A phenylalanine, set between two arginines along a strand, marks the site considered here on a DUF2922 domain-containing protein from Mahella. From it, a largely hydrophobic surface extends to a neighboring helix and loop. The binder is an antibody Fv, made of heavy chain (HC) and light chain (LC) variable domains.

Target sequence: MENVLELLFENAAGRAFRITLNDPKPDLTPAQIQSAMALVLSNDIFDLEAGPYTISGANIITTDTTPIELA

Starting design: VH: QVQLQQSGAELVKPGASVKISCKASGYTFTRSFINWVKQRPGKGLEWIGQIIIVIDMENYNGKFKGKATLTADKSSSTAYMQFSSLTSEDSAVYFCARSLLGDDQPLDYWGQGTTLTVSS VL: DIQMTQTTSSLSASLGDRVSISCRASQDVKGELNWYQQKPDGTVKLLIHYASDLHSGVPSRFSGSGFGTDYSLTITNLEQEDIATYFCQQTGSATYTFGAGTKLEIK

Every statement about binding rests on a computed assessment of the interface, and the structures too are predicted rather than measured. Numbering is sequential along each chain, not by an antibody scheme, and residues without an HC or LC label belong to the target.

At the start, CDR-H2 covers much of the hydrophobic surface: HC Ile52 lies against Ile19 and Leu21, HC Val54 against Val40 and Asn43, and HC Ile55 against Ala36 and Leu39. In CDR-H3, HC Leu101 meets Phe17 and Ile45, while HC Asp103 forms a salt bridge with Arg18. Each step mutates the baseline, the best design so far, and is carried forward only if predicted binding improves.

## Step 1: HC 55, 101 and 102

HC p.Ile55Phe + HC p.Leu101Met + HC p.Gly102Thr reduces predicted binding. No reliable pose emerges, so only the old contacts can guide us. An aromatic ring replaces the isoleucine on the target helix, a flexible methionine replaces the leucine on Phe17 and Ile45, and the adjacent glycine gains a branched side chain. Any of these could disturb the fit.

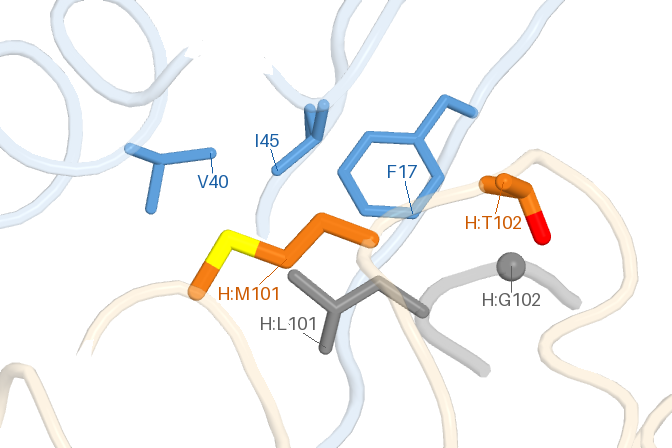
HC p.Leu101Met + HC p.Gly102Thr, with old side chains in gray, new ones in orange, and target Phe17, Val40 and Ile45 in blue. Each close-up shows one of several predicted models, with close polar atoms joined by dashes; some don't hold up in repeat predictions, and the text doesn't count them.

## Step 2: HC 55 and 101

With HC p.Ile55Tyr + HC p.Leu101Glu, predicted binding is greatly reduced, and the complex cannot be modelled with confidence. Both original side chains rest on nonpolar surfaces. Tyrosine may be too bulky beside Ala36 and Leu39, and burying glutamate against Phe17 and Ile45 would strip water from a charge without giving it a partner.

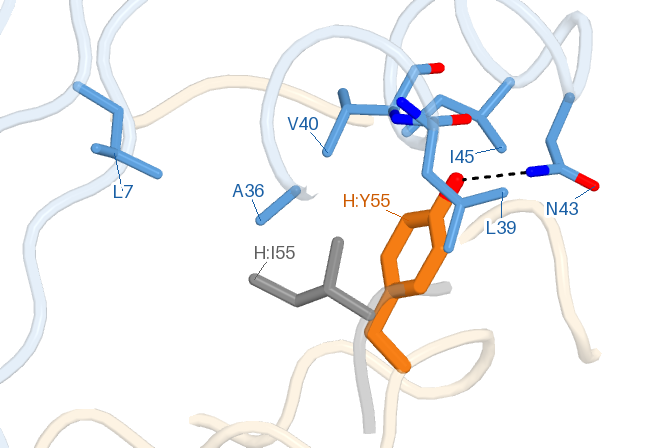
HC p.Ile55Tyr near target Ala36, Leu39 and Val40.

## Step 3: HC 52, 101 and 103

The combination HC p.Ile52Val + HC p.Leu101Glu + HC p.Asp103Met reduces predicted binding and leaves the pose uncertain. Valine offers Ile19 and Leu21 less surface, glutamate again replaces a hydrophobic contact, and methionine cannot form the salt bridge to Arg18. Their individual costs cannot be separated.

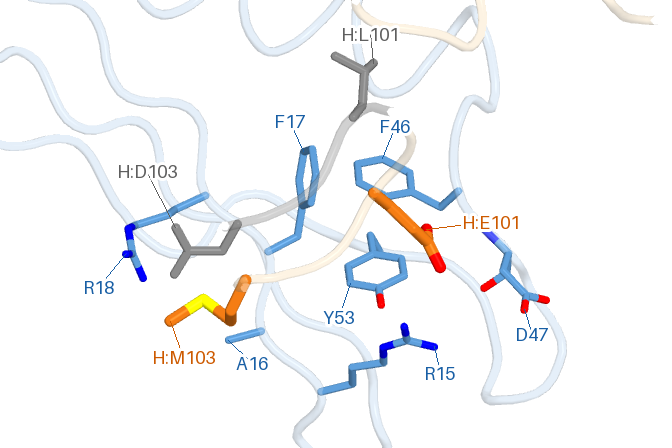
HC p.Leu101Glu + HC p.Asp103Met near target Arg15, Phe17, Arg18 and Asp47.

## Step 4: HC 30 and 31

After HC p.Thr30Asn + HC p.Arg31Met, predicted binding is essentially unchanged. HC Met31 gives up the arginine's hydrogen bond to the Asp44 backbone, but keeps contact with Ile45 and adds Asn43, which HC Asn30 only grazes. Elsewhere, packing is gained at Ile19 and Leu39, while HC Leu101 leaves Phe17. These exchanges appear to cancel, and the starting design remains the baseline.

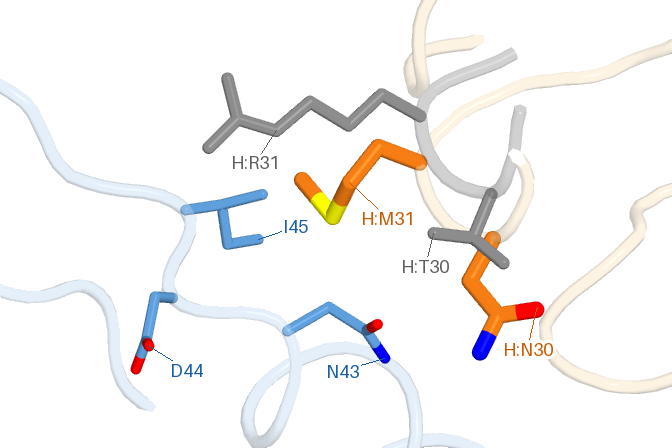
HC p.Thr30Asn + HC p.Arg31Met beside target Asn43, Asp44 and Ile45.

## Step 5: LC 94

The single mutation LC p.Ala94Asp improves predicted binding. In CDR-L3, the alanine's backbone hydrogen bond to Asn22 gives way to packing of the aspartate against the same residue. HC Arg31 also gains a salt bridge to Asp44, so part of the benefit may be indirect. This design becomes the baseline.

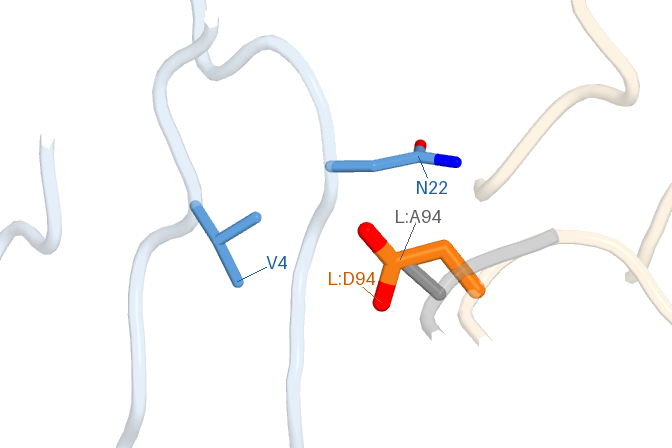
LC p.Ala94Asp beside target Val4 and Asn22.

## Step 6: LC 92 and 94

LC p.Gly92Tyr + LC p.Asp94Ala leaves predicted binding about the same. LC Tyr92 hydrogen bonds through its backbone to Arg18, where glycine had no stable contact, while the restored alanine only brushes Val4, Thr20 and Asn22. The new bond and added HC contacts may offset the loss of the aspartate. The baseline keeps LC Asp94.

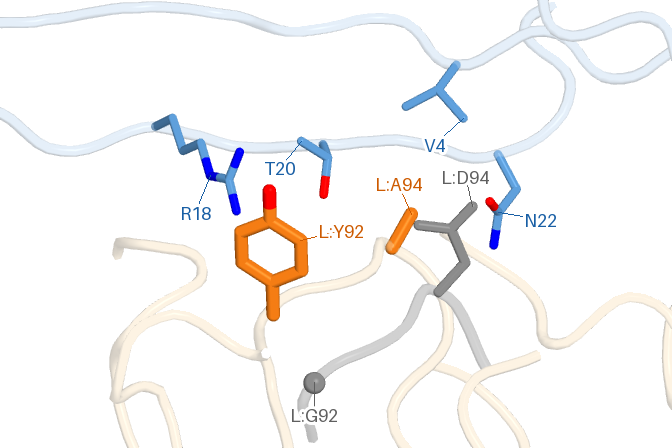
LC p.Gly92Tyr + LC p.Asp94Ala with target Val4, Arg18, Thr20 and Asn22.

## Step 7: HC 52

On its own, HC p.Ile52Thr sharply reduces predicted binding, and no dependable pose remains. In the baseline this isoleucine sits against Leu21. Threonine is similarly branched but is smaller and carries a hydroxyl, which suggests that the target strand needs a substantial nonpolar partner here.

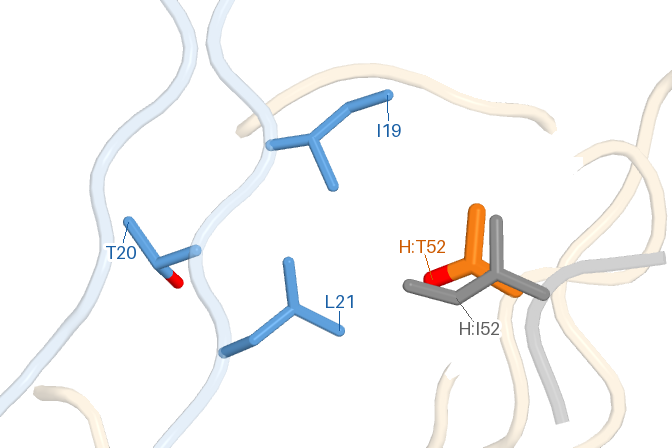
HC p.Ile52Thr beside target Ile19, Thr20 and Leu21.

## Step 8: HC 105 and LC 94

With HC p.Gln105Ile + LC p.Asp94Ala, predicted binding is improved. The pose shifts, and LC Ala94 rests on Val4 where the aspartate met Asn22. HC Ile52 gains Ile19, and HC Ile55 gains Leu39 and Val40, although HC Arg31 loses its hydrogen bond to the Asp44 backbone and HC Asp103 its salt bridge to Arg18.

Both mutations are carried forward. Because one undoes step 5, the new baseline differs from the start only by HC Ile105. Neither glutamine nor isoleucine makes a lasting target contact there, so the effect is presumably indirect, perhaps through the shape of CDR-H3.

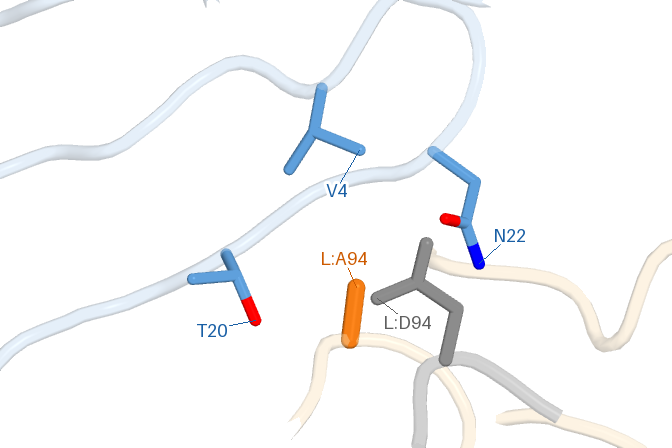
LC p.Asp94Ala with target Val4, Thr20 and Asn22.

## Step 9: HC 55, 59 and 102

HC p.Ile55Met + HC p.Asn59Phe + HC p.Gly102Ser brings a large reduction in predicted binding, with no trustworthy pose. HC Asn59 normally hydrogen bonds to the backbone of Thr20 and Asn22 and to the Asn22 side chain. A phenyl ring cannot do this, making it a plausible cause, though the changes facing the helix and Phe17 may contribute.

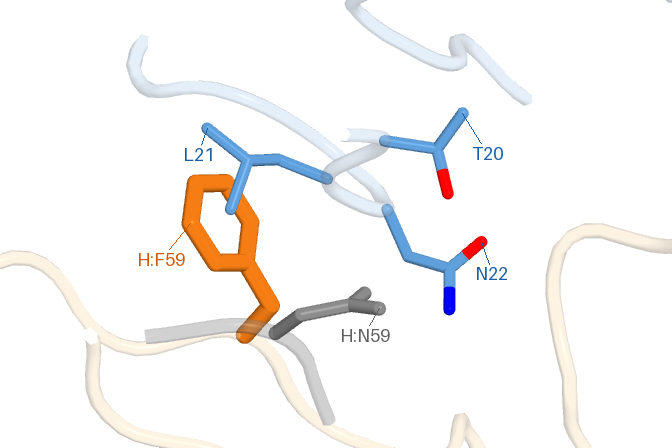
HC p.Asn59Phe with target Thr20, Leu21 and Asn22, the variant superimposed on the baseline pose.

## Step 10: HC 102 and 103, LC 93

For HC p.Gly102Tyr + HC p.Asp103Asn + LC p.Ser93Arg, predicted binding is reduced. In the baseline, HC Asp103 lies against Phe17 and forms a salt bridge with Arg15, and the neutral asparagine keeps neither contact. LC Arg93 loses the serine's light touch on Arg18 and Thr20, and HC Ile55 leaves Val40. The tyrosine does reach Ile45 and Asp47, but apparently without repaying these losses.

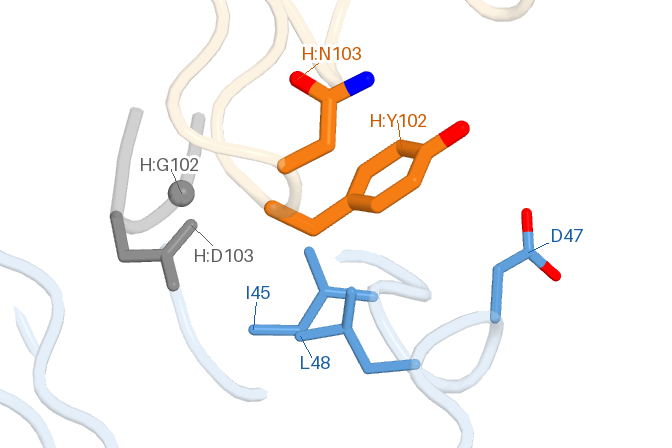
HC p.Gly102Tyr + HC p.Asp103Asn with target Ile45, Asp47 and Leu48, the old binder superimposed on the new pose.

## Step 11: HC 30 and 102, LC 32

Introducing HC p.Thr30Asn + HC p.Gly102Leu + LC p.Glu32Asp reduces predicted binding. HC Asn30 gains a hydrogen bond to Asn43, and HC Leu102 settles against Phe46 and Asp47. However, the salt bridge from LC Glu32 to Arg18 disappears, probably because aspartate is one methylene shorter, and HC Ile55 again loses Val40. Conserving a charge need not conserve its interaction.

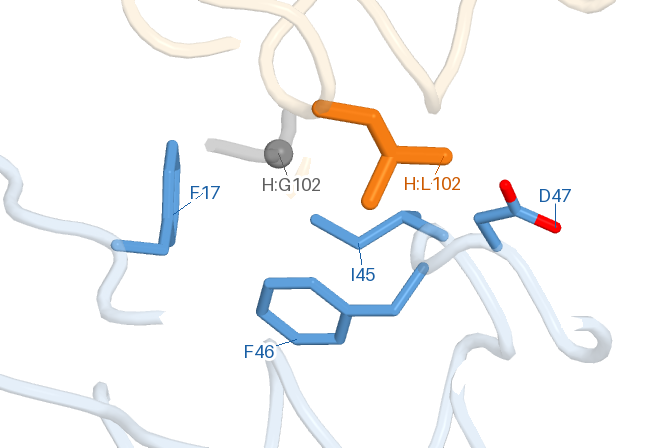
HC p.Gly102Leu among target Phe17, Ile45, Phe46 and Asp47.

## Step 12: LC 91

LC p.Thr91Glu lowers predicted binding. The threonine lies at the edge of Arg18, so an acid might seem a natural partner, yet glutamate makes no persistent target contact. The neighboring LC Gly92 loses its backbone hydrogen bond to Arg18, and HC Ile55 loses Val40. The longer, charged side chain may unsettle CDR-L3.

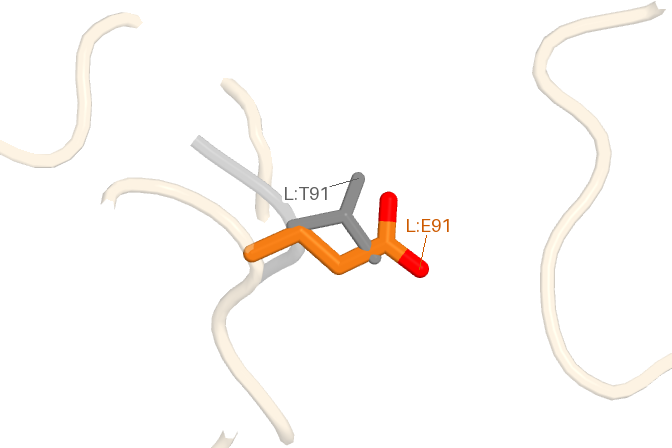
LC p.Thr91Glu, with no target residue near enough to be drawn.

## Step 13: HC 30 and 32, LC 91

With HC p.Thr30Asn + HC p.Ser32Lys + LC p.Thr91Asp, predicted binding is reduced. HC Lys32 makes a new salt bridge to Asp47 and HC Asn30 skims Asn43, while LC Asp91 fails to engage Arg18. Meanwhile HC Ile52 loses Ile19, and both HC Val54 and HC Ile55 lose Val40. The added charge pair seems a poor exchange for this hydrophobic packing.

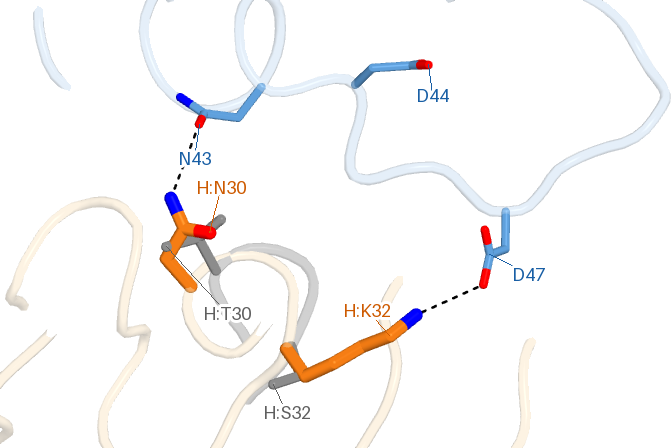
HC p.Thr30Asn + HC p.Ser32Lys beside target Asn43, Asp44 and Asp47.

## Step 14: HC 52, 58 and 102

HC p.Ile52Ser + HC p.Glu58Arg + HC p.Gly102Arg greatly reduces predicted binding, and the binder cannot be placed reliably. Serine removes most of the side chain that covers Ile19 and Leu21, which in view of step 7 could be explanation enough. The arginines replace residues with only glancing contacts, and their share is unknown.

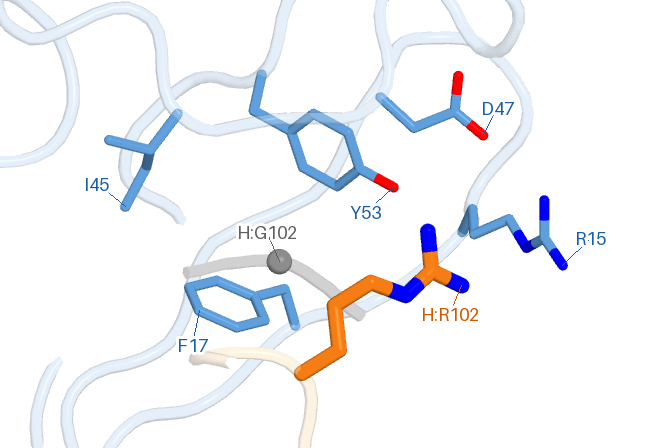
HC p.Gly102Arg near target Arg15, Phe17, Ile45 and Asp47.

## Step 15: HC 33 and 103, LC 53

The combination HC p.Phe33Met + HC p.Asp103Glu + LC p.Asp53Asn improves predicted binding. HC Glu103 gives up the aspartate's packing on Arg15 and Phe17, but keeps the Arg15 salt bridge and no longer sits close to the like charge of Asp47. HC Met33 loses the phenylalanine's contact with Ile19, and LC 53 has no stable contact before or after. Relief of repulsion is a reasonable explanation, although no mutation is tested alone. All three enter the baseline.

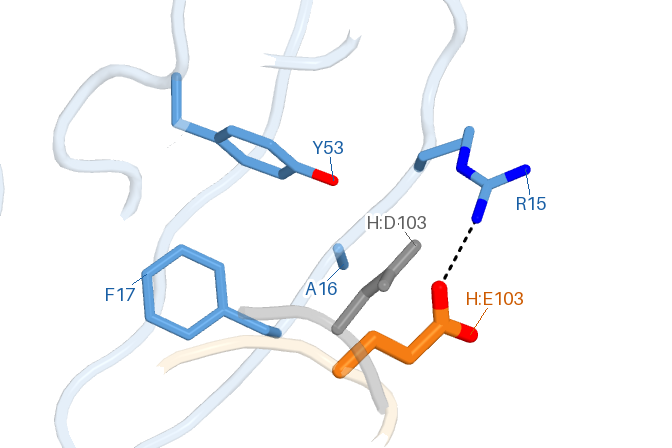
HC p.Asp103Glu with target Arg15, Ala16, Phe17 and Tyr53.

## Step 16: HC 55 and LC 91

After HC p.Ile55Met + LC p.Thr91Asn, predicted binding is effectively unchanged. Methionine keeps Ala36 and trades Leu39 for Leu7 and Val40, while asparagine grazes Arg18 much as threonine does. Each preserves the general character of its position, nonpolar or neutral polar, which may explain the tolerance. Neither is retained.

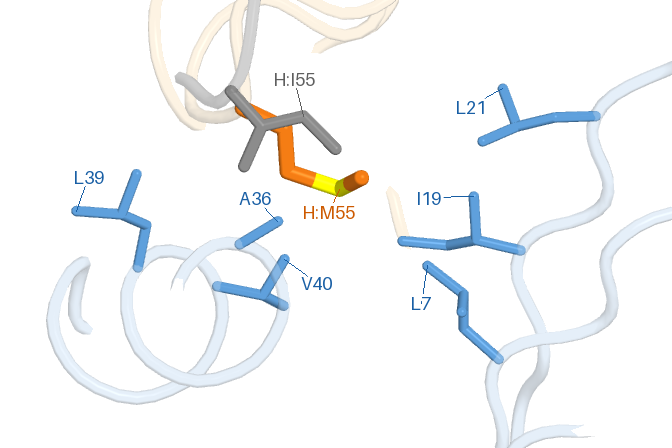
HC p.Ile55Met among target Leu7, Ala36, Leu39 and Val40.

## Step 17: LC 91

With LC p.Thr91Arg, predicted binding is reduced. The mutation replaces a slight, neutral contact with a positive charge close to Arg18, and HC Lys65 loses its hydrogen bond to the Asp23 backbone. Repulsion probably contributes, but since the acidic variants also fare poorly, the broader inference is that this position suits a small, uncharged residue.

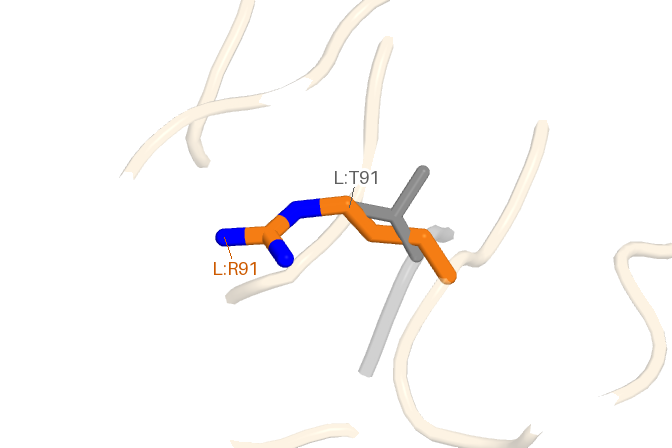
LC p.Thr91Arg, with no target residue within drawing range.

## The resulting design

The best design is that of step 15, which differs from the start by HC p.Phe33Met + HC p.Asp103Glu + HC p.Gln105Ile + LC p.Asp53Asn. Its predicted binding is greatly improved over the starting design, and its interface is modelled with moderate confidence.

Final design: VH: QVQLQQSGAELVKPGASVKISCKASGYTFTRSMINWVKQRPGKGLEWIGQIIIVIDMENYNGKFKGKATLTADKSSSTAYMQFSSLTSEDSAVYFCARSLLGEDIPLDYWGQGTTLTVSS VL: DIQMTQTTSSLSASLGDRVSISCRASQDVKGELNWYQQKPDGTVKLLIHYASNLHSGVPSRFSGSGFGTDYSLTITNLEQEDIATYFCQQTGSATYTFGAGTKLEIK

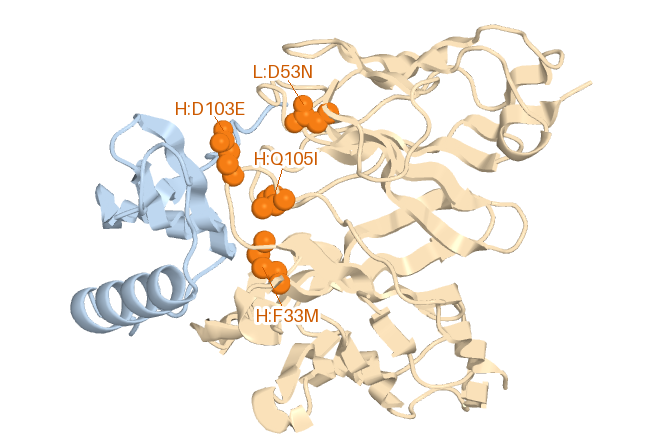
The whole final complex, with the target in pale blue, the binder in pale orange, and side chains that differ from the start as orange spheres.

## What the target asks of a binder

The predictions favor an aliphatic center: HC Ile52 and HC Met57 on Leu21, HC Val54 and HC Ile55 on the helix, and HC Leu101 on Ile19 and Ile45. The evidence is clearest for isoleucine at HC 52, while HC 55 appears to accept methionine. Around this center, they favor an amide at HC 59 to bond with the target backbone, a lysine at HC 65 for Asp23, and glutamates at HC 103 and LC 32 to reach Arg15 and Arg18, respectively. Isoleucine at HC 105 helps without a direct contact.

They disfavor a small polar residue at HC 52 and either charge at LC 91. Aromatic residues at HC 55 or HC 59 and replacements of HC Leu101 or HC Gly102 also accompany reduced predicted binding, although these are tested only in combination. New contacts near Asp47 do not appear worth having when they come at the cost of CDR-H2 packing or a salt bridge to the target's arginines.